# Substitutions in a minibinder against Cas2

The target was the bacterial CRISPR-associated endoribonuclease Cas2: MDVFVVVTYDIADRARRAEVSSELENYGMRVQRSVFECYLDPDQIDALKESLFAMIDDSADNVRFYFLCRKDRARVSIEGVKLIYRDEDYFMI

The starting design was an 86-residue minibinder: MKVVHLGSYEPPLGKGEISPRTLFDLAFVLVKRYMEREERENGVKYPPLTEERMEVFASKSRRKLIVTAAGEEFFIPFEPYSPENQ

A model of the two together, with the target as the first chain:
Amino acid sequence: MDVFVVVTYDIADRARRAEVSSELENYGMRVQRSVFECYLDPDQIDALKESLFAMIDDSADNVRFYFLCRKDRARVSIEGVKLIYRDEDYFMI
Amino acid sequence: MKVVHLGSYEPPLGKGEISPRTLFDLAFVLVKRYMEREERENGVKYPPLTEERMEVFASKSRRKLIVTAAGEEFFIPFEPYSPENQ
């Protein structure tokens, strides 16, 4: 069963970044400079994570996997979530 | 008014910093695909998403990105750097 996953990375070293980018091209499509979209089954997700982990420097690099949630339940919770967030400062990116 | 939660929390590979540019690009991709899925599955119509029509805010608690676009708000789970690592 394939899952839609978005993979993003932040890797300063040029050689490691190229290695990670090249590996991601075997699994999906680049849609932004450091963002790929992939349709993968669970075994492929595990294989990709294992491969990328072997390529990165754990202390310096960041790779994240995001799965797009089903929206039906998320549409209901607005009031509670906003109240919780009133205690924190925000800054624009 | 509604809030849409985009993405599932999962710890990153690696403990490195993530740049604001990468966070913005991530948010753009997630929101764009959400809008496309809504149009395909539920017939919702959104104006074309462009970077200039989207704003991204990061929580000072570093647990969520808040994205505004097309009159809606989106929450993306995110845990940025620990202050102790800088």
């Amino acid at each position: 069963m394939d899952v839609f996953v978005v993979v993003t990375y932040d890797i300063a070293d040029r050689a490691r970044r190229a290695e990670v980018s090249s590996e991601l091209e075997n699994y999906g499509m680049r849609v932004q400079r450091s963002v790929f979209e992939c349709y993968l089954d669970p075994d492929q997700i595990d294989a990709l994570k294992e491969s990328l982990f072997a390529m990165i420097d754990d202390s310096a690099d960041n790779v994240r996997f995001y799965f797009l949630c089903r929206k039906d339940r998320a549409r209901v919770s607005i009031e509670g979530v906003k109240l919780i967030y009133r205690d924190e400062d925000y800054f624009m990116i | 008014m509604k809030v849409v939660h985009l993405g599932s929390y999962e710890p990153p590979l690696g403990k490195g910093e993530i740049s604001p540019r990468t966070l913005f690009d991530l948010a753009f991709v997630l929101v764009k695909r959400y809008m496309e899925r809504e149009e395909r599955e539920n017939g919702v119509k959104y104006p074309p998403l462009t970077e200039e029509r989207m704003e991204v805010f990061a929580s000072k608690s570093r647990r969520k990105l808040i994205v505004t676009a097309a009159g809606e708000e989106f929450f993306i789970p995110f845990e940025p750097y620990s202050p102790e690592n800088q």

In the starting model, binder strand 1 paired with the target backbone at Val63 and Phe67. Helix 1 lay across the target's sheet near Thr8, Asp10 and Tyr66, and strand 2 paired with the target's C-terminal tail at Phe91 and Ile93. All structures and effects on binding reported here were computed, not measured.

## p.Ser8Phe and p.Phe57Lys

Given p.Ser8Phe and p.Phe57Lys, the binder was predicted to bind better. In strand 1, Phe8 kept serine's backbone hydrogen bond to target Phe67 and added packing against target Arg73. In strand 2, Lys57 retained contact with target Phe91 and Met92 and also reached Tyr90. Broader packing may explain the gain, although neither substitution was isolated. Both were carried forward.

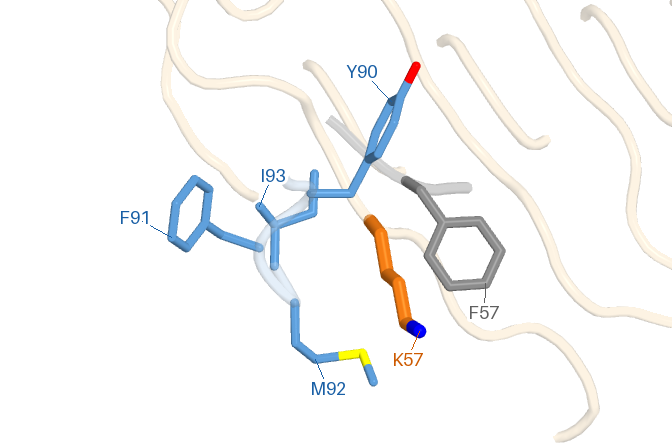
p.Phe57Lys beside target Tyr90, Phe91, Met92 and Ile93, with the old side chain gray, the new one orange and target residues blue. Each close-up shows one of several predicted models, with close polar atoms joined by dashes; the text goes by what most predictions agree on, which may be fewer bonds.

## p.Leu23Ala

The p.Leu23Ala candidate showed weaker predicted binding than the best design so far. Leu23 in helix 1 had rested against target Ile93, which alanine hardly reached. A methyl group was probably too small to cover this hydrophobic residue, and leucine was retained.

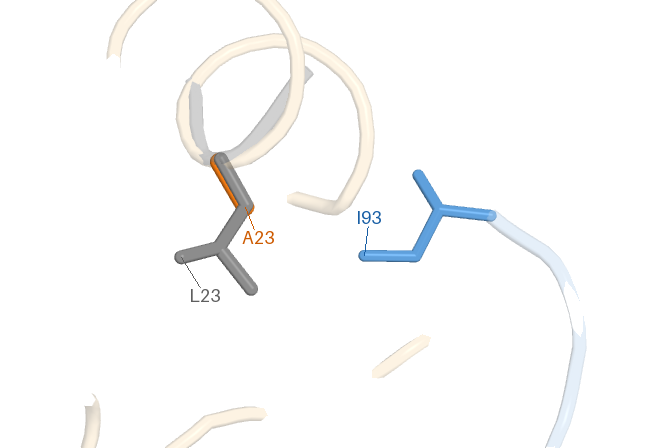
p.Leu23Ala with target Ile93.

## p.Leu13Asn and p.Pro77Tyr

Together, p.Leu13Asn and p.Pro77Tyr made little difference to predicted binding. Leu13 in strand 1 had contacted target Lys49, Phe53, Val63 and Phe65, whereas the polar Asn13 lay against target Asp58 and lost the backbone bond to Val63. In strand 4, Tyr77 exchanged proline's contact with target Val81 for Ile84. Gains may have offset losses, but the contacts did not establish this. Neither substitution was kept.

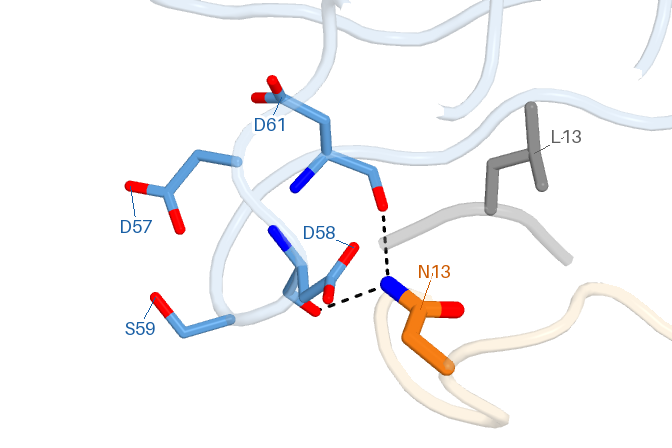
p.Leu13Asn near target Asp57, Asp58, Ser59 and Asp61, with the old binder superimposed on the new pose.

## p.Pro77Trp

p.Pro77Trp produced essentially unaltered computed binding. The large indole ring kept proline's contact with target Val81 and added Ile84. This extra hydrophobic contact apparently counted for little, and proline stayed.

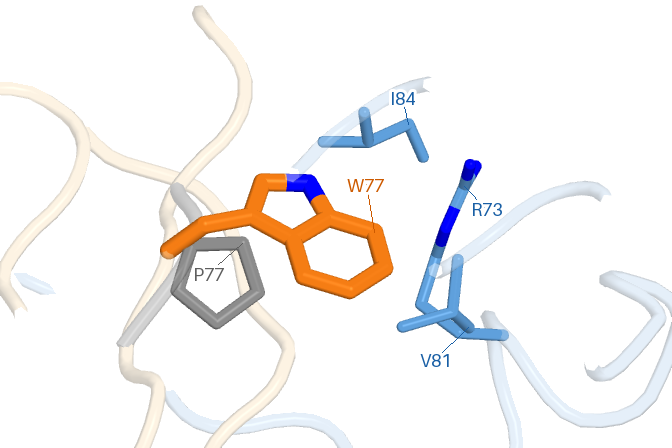
p.Pro77Trp with target Arg73, Val81 and Ile84.

## p.Glu51Gln

With p.Glu51Gln, the binder was expected to bind worse. Either side chain at this loop position only grazed target Gln32, so local contacts did not explain the decline. Elsewhere, binder Lys64 lost its salt bridge to target Glu88, possibly an indirect effect. The substitution was dropped.

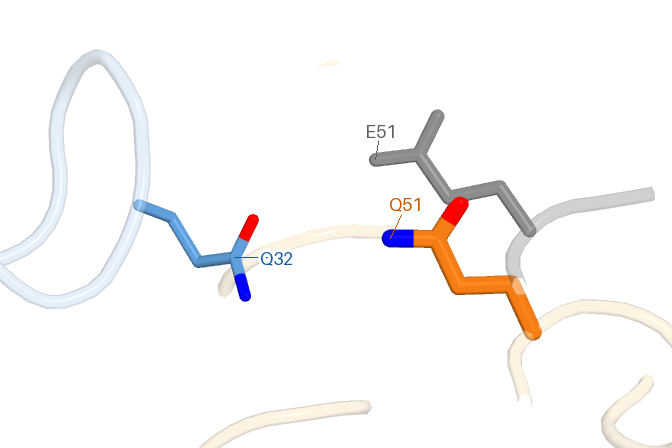
p.Glu51Gln with target Gln32.

## p.Glu55Val

The p.Glu55Val candidate was predicted to bind on par with the best design so far and was not adopted. Both residues in strand 2 lay against target Met92, suggesting that this contact did not require a charge.

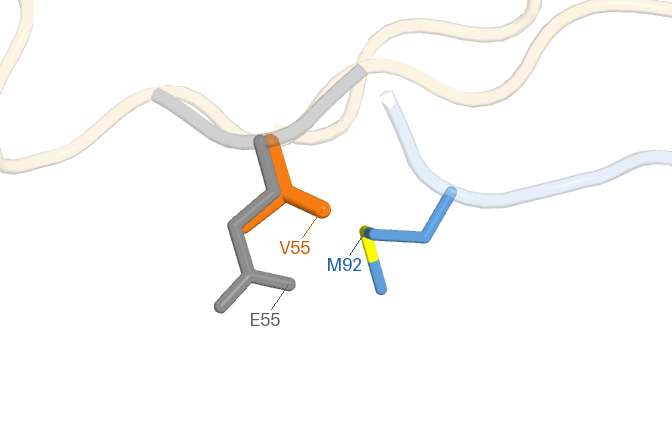
p.Glu55Val with target Met92.

## p.Phe78Asn

p.Phe78Asn had no clear effect on modelled binding. In strand 4, aromatic packing against target Tyr66 gave way to a hydrogen bond with target Arg64, perhaps an even exchange. Phenylalanine remained.

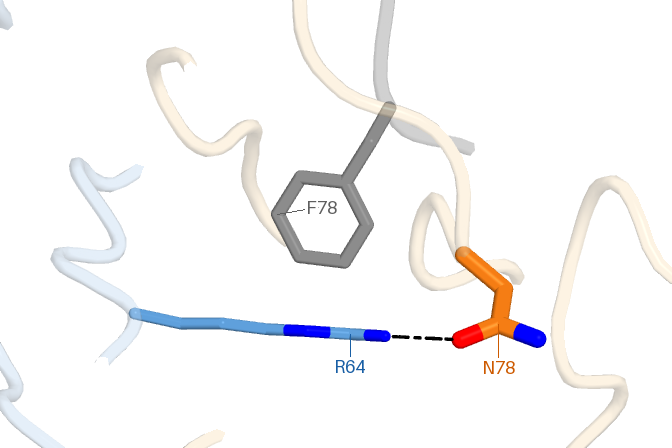
p.Phe78Asn near target Arg64, with the old binder superimposed on the new pose.

## p.Leu26Asn

p.Leu26Asn produced far weaker predicted binding and was discarded. Leu26 in helix 1 had nestled against target Thr8 and Tyr66, but the candidate could not be placed reliably on the target. A polar amide probably suited this packing site poorly, since burying it without hydrogen-bond partners is costly.

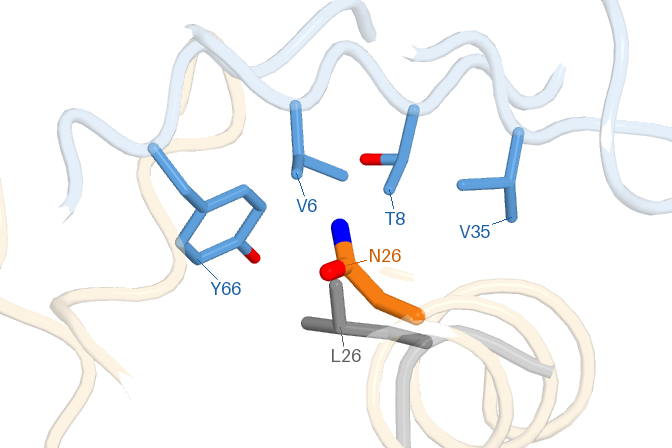
p.Leu26Asn superimposed on the earlier design's pose, with target Val6, Thr8, Val35 and Tyr66.

## p.Ile18Glu and p.Val29Ile

Given p.Ile18Glu and p.Val29Ile, the binder was predicted to bind much worse. Loop residue Ile18 had lain against target Arg64, and Val29 in helix 1 against target Val31, Gln32, Val35 and Glu37. The binder shifted, and neither replacement held a consistent contact. Either the new charge or the added bulk could have been responsible. Neither was kept.

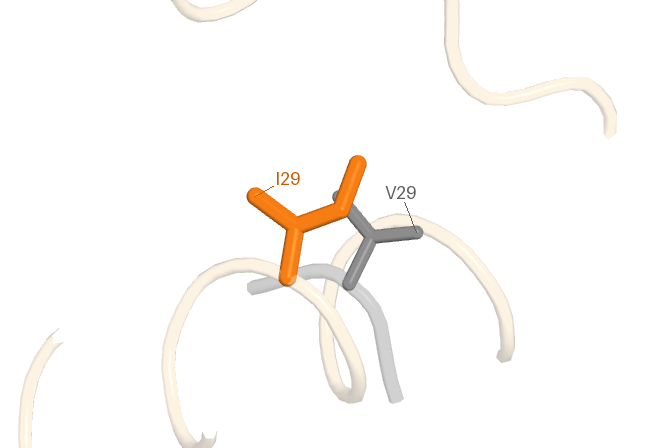
p.Val29Ile with the old binder superimposed on the new pose and no target residue near enough to draw.

## p.Ser19Phe and p.Phe24Tyr

The candidate with p.Ser19Phe and p.Phe24Tyr showed far weaker computed binding than the best design so far, and its placement was uncertain. Loop residue Ser19 had hydrogen-bonded to target Asp10, while Phe24 in helix 1 had only brushed target Ile93. Replacing a small hydroxyl side chain beside a carboxylate with a bulky ring was a plausible cause, but it was not tested alone. Both substitutions were dropped.

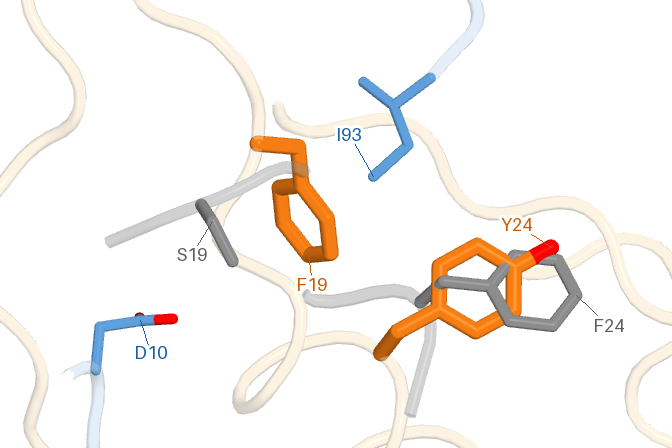
p.Ser19Phe and p.Phe24Tyr superimposed on the earlier design's pose, with target Asp10 and Ile93.

## p.Phe24Leu

p.Phe24Leu impaired predicted binding and was not retained. The marginal contact with target Ile93 disappeared, and binder Lys57 and Phe75 lost packing against target Phe91 and Tyr85, respectively. So small a local change did not readily account for the result.

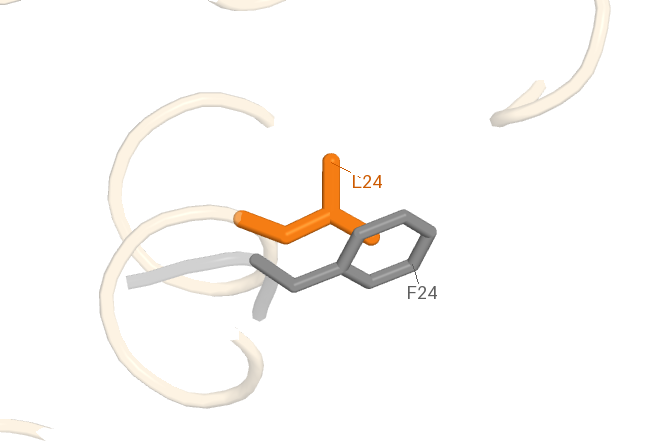
p.Phe24Leu, with no target residue near enough to draw.

## p.Ile18His and p.Val56Tyr

p.Ile18His with p.Val56Tyr produced much weaker modelled binding. His18 preserved the contact with target Arg64 and added a hydrogen bond to target Asp10. Tyr56, however, lost both the packing and the backbone bond that valine had made with target Ile93. This suggested that a large ring disrupted strand 2's pairing with the tail, although the two effects were not separated. Neither was carried forward.

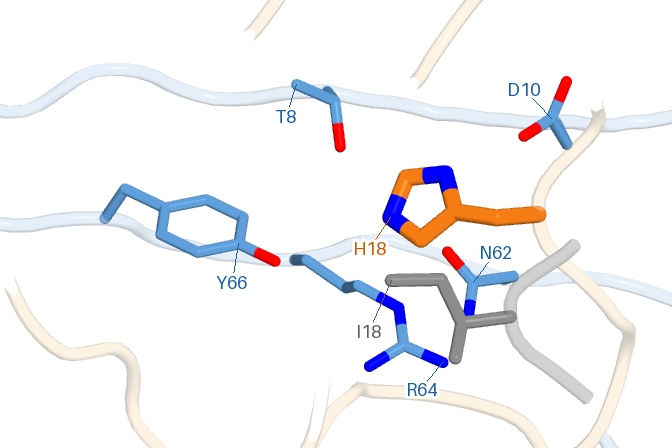
p.Ile18His with target Thr8, Asp10, Asn62, Arg64 and Tyr66.

## p.Pro11Glu

With p.Pro11Glu, the binder was expected to bind better. Pro11 in strand 1 had made no lasting contact. Glu11 formed a salt bridge with target Lys49 and a backbone hydrogen bond with target Phe65, and binder Gly7 gained a backbone bond to target Cys69. Proline lacks an amide hydrogen, so its replacement probably allowed fuller strand pairing while also supplying a complementary charge. The substitution was carried forward.

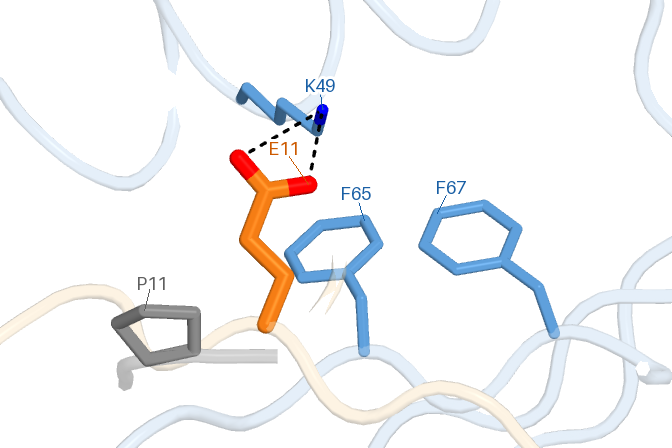
p.Pro11Glu with target Lys49, Phe65 and Phe67.

## p.Ile66Leu

The p.Ile66Leu candidate roughly matched the best design so far in predicted binding. In strand 3, leucine kept the contact with target Tyr90 and added Tyr85. Either aliphatic isomer seemed adequate beside these rings, and isoleucine stayed.

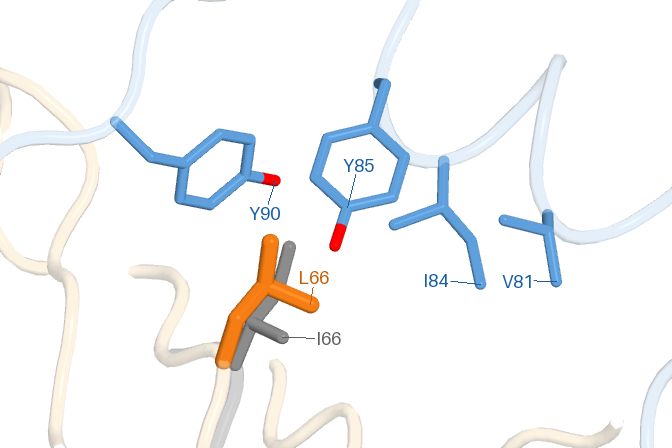
p.Ile66Leu with target Val81, Ile84, Tyr85 and Tyr90.

## p.Phe8Leu

p.Phe8Leu made no evident difference to computed binding and was not adopted. Phe8 now lay against target Phe67 and Leu68, whereas leucine contacted Tyr66 and Leu68. Although binder Gly7 lost its bond to target Cys69, an aromatic ring appeared dispensable at position 8.

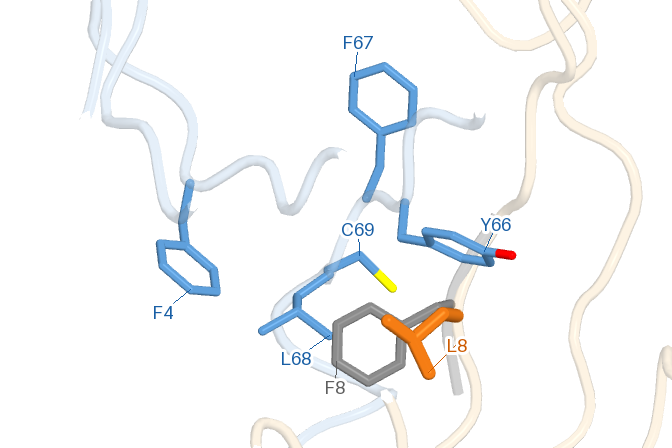
p.Phe8Leu with target Phe4, Tyr66, Phe67, Leu68 and Cys69.

## p.Phe24His and p.Glu73Met

p.Phe24His with p.Glu73Met left predicted binding about the same. His24 packed more closely against target Ile93 than phenylalanine had, and Met73 in strand 4 reached target Val81 and Tyr85, where glutamate had made no regular contact. Loss of the salt bridge between binder Lys64 and target Glu88 may have offset these additions. Neither substitution was kept.

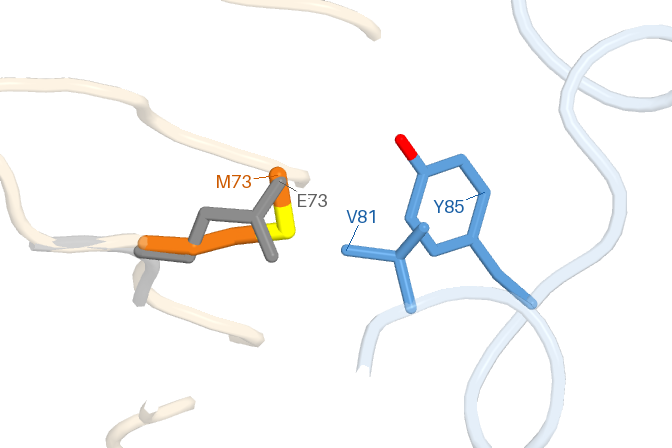
p.Glu73Met with target Val81 and Tyr85.

## Final design and target preferences

The best design overall carried p.Ser8Phe, p.Pro11Glu and p.Phe57Lys: MKVVHLGFYEEPLGKGEISPRTLFDLAFVLVKRYMEREERENGVKYPPLTEERMEVKASKSRRKLIVTAAGEEFFIPFEPYSPENQ

It had a confidently modelled interface and was predicted to bind far better than the starting design.

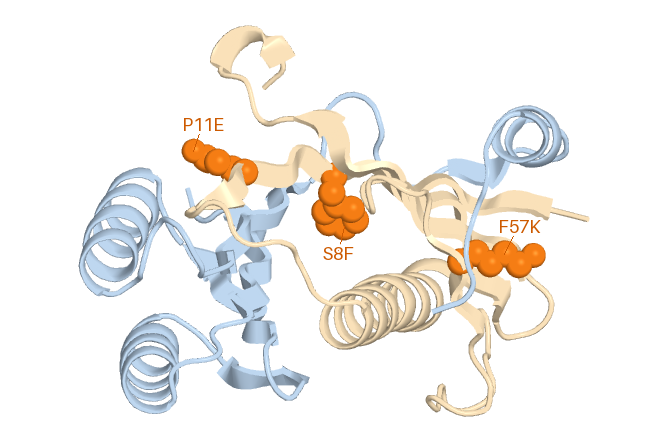
The final complex, with the target pale blue, the binder pale orange and side chains differing from the start as orange spheres.

The predictions favored continuous backbone pairing between binder strand 1 and the target, with glutamate rather than proline at position 11 facing target Lys49, and phenylalanine or leucine at position 8. In helix 1, they favored leucine at 26 against target Thr8 and Tyr66, and at 23 against target Ile93. Paired substitutions gave more tentative support to Ser19 beside target Asp10, Ile18 and Val29 over the sheet, and Val56 and Lys57 along the tail.

Positions 55, 66, 77 and 78 tolerated the alternatives tried, and extra contacts there brought no predicted gain. The predictions argued against a polar residue at 26, a shortened side chain at 23 and, for less clear reasons, leucine at 24 or glutamine at 51. With less certainty, they also disfavored bulky aromatic residues at 19 and 56.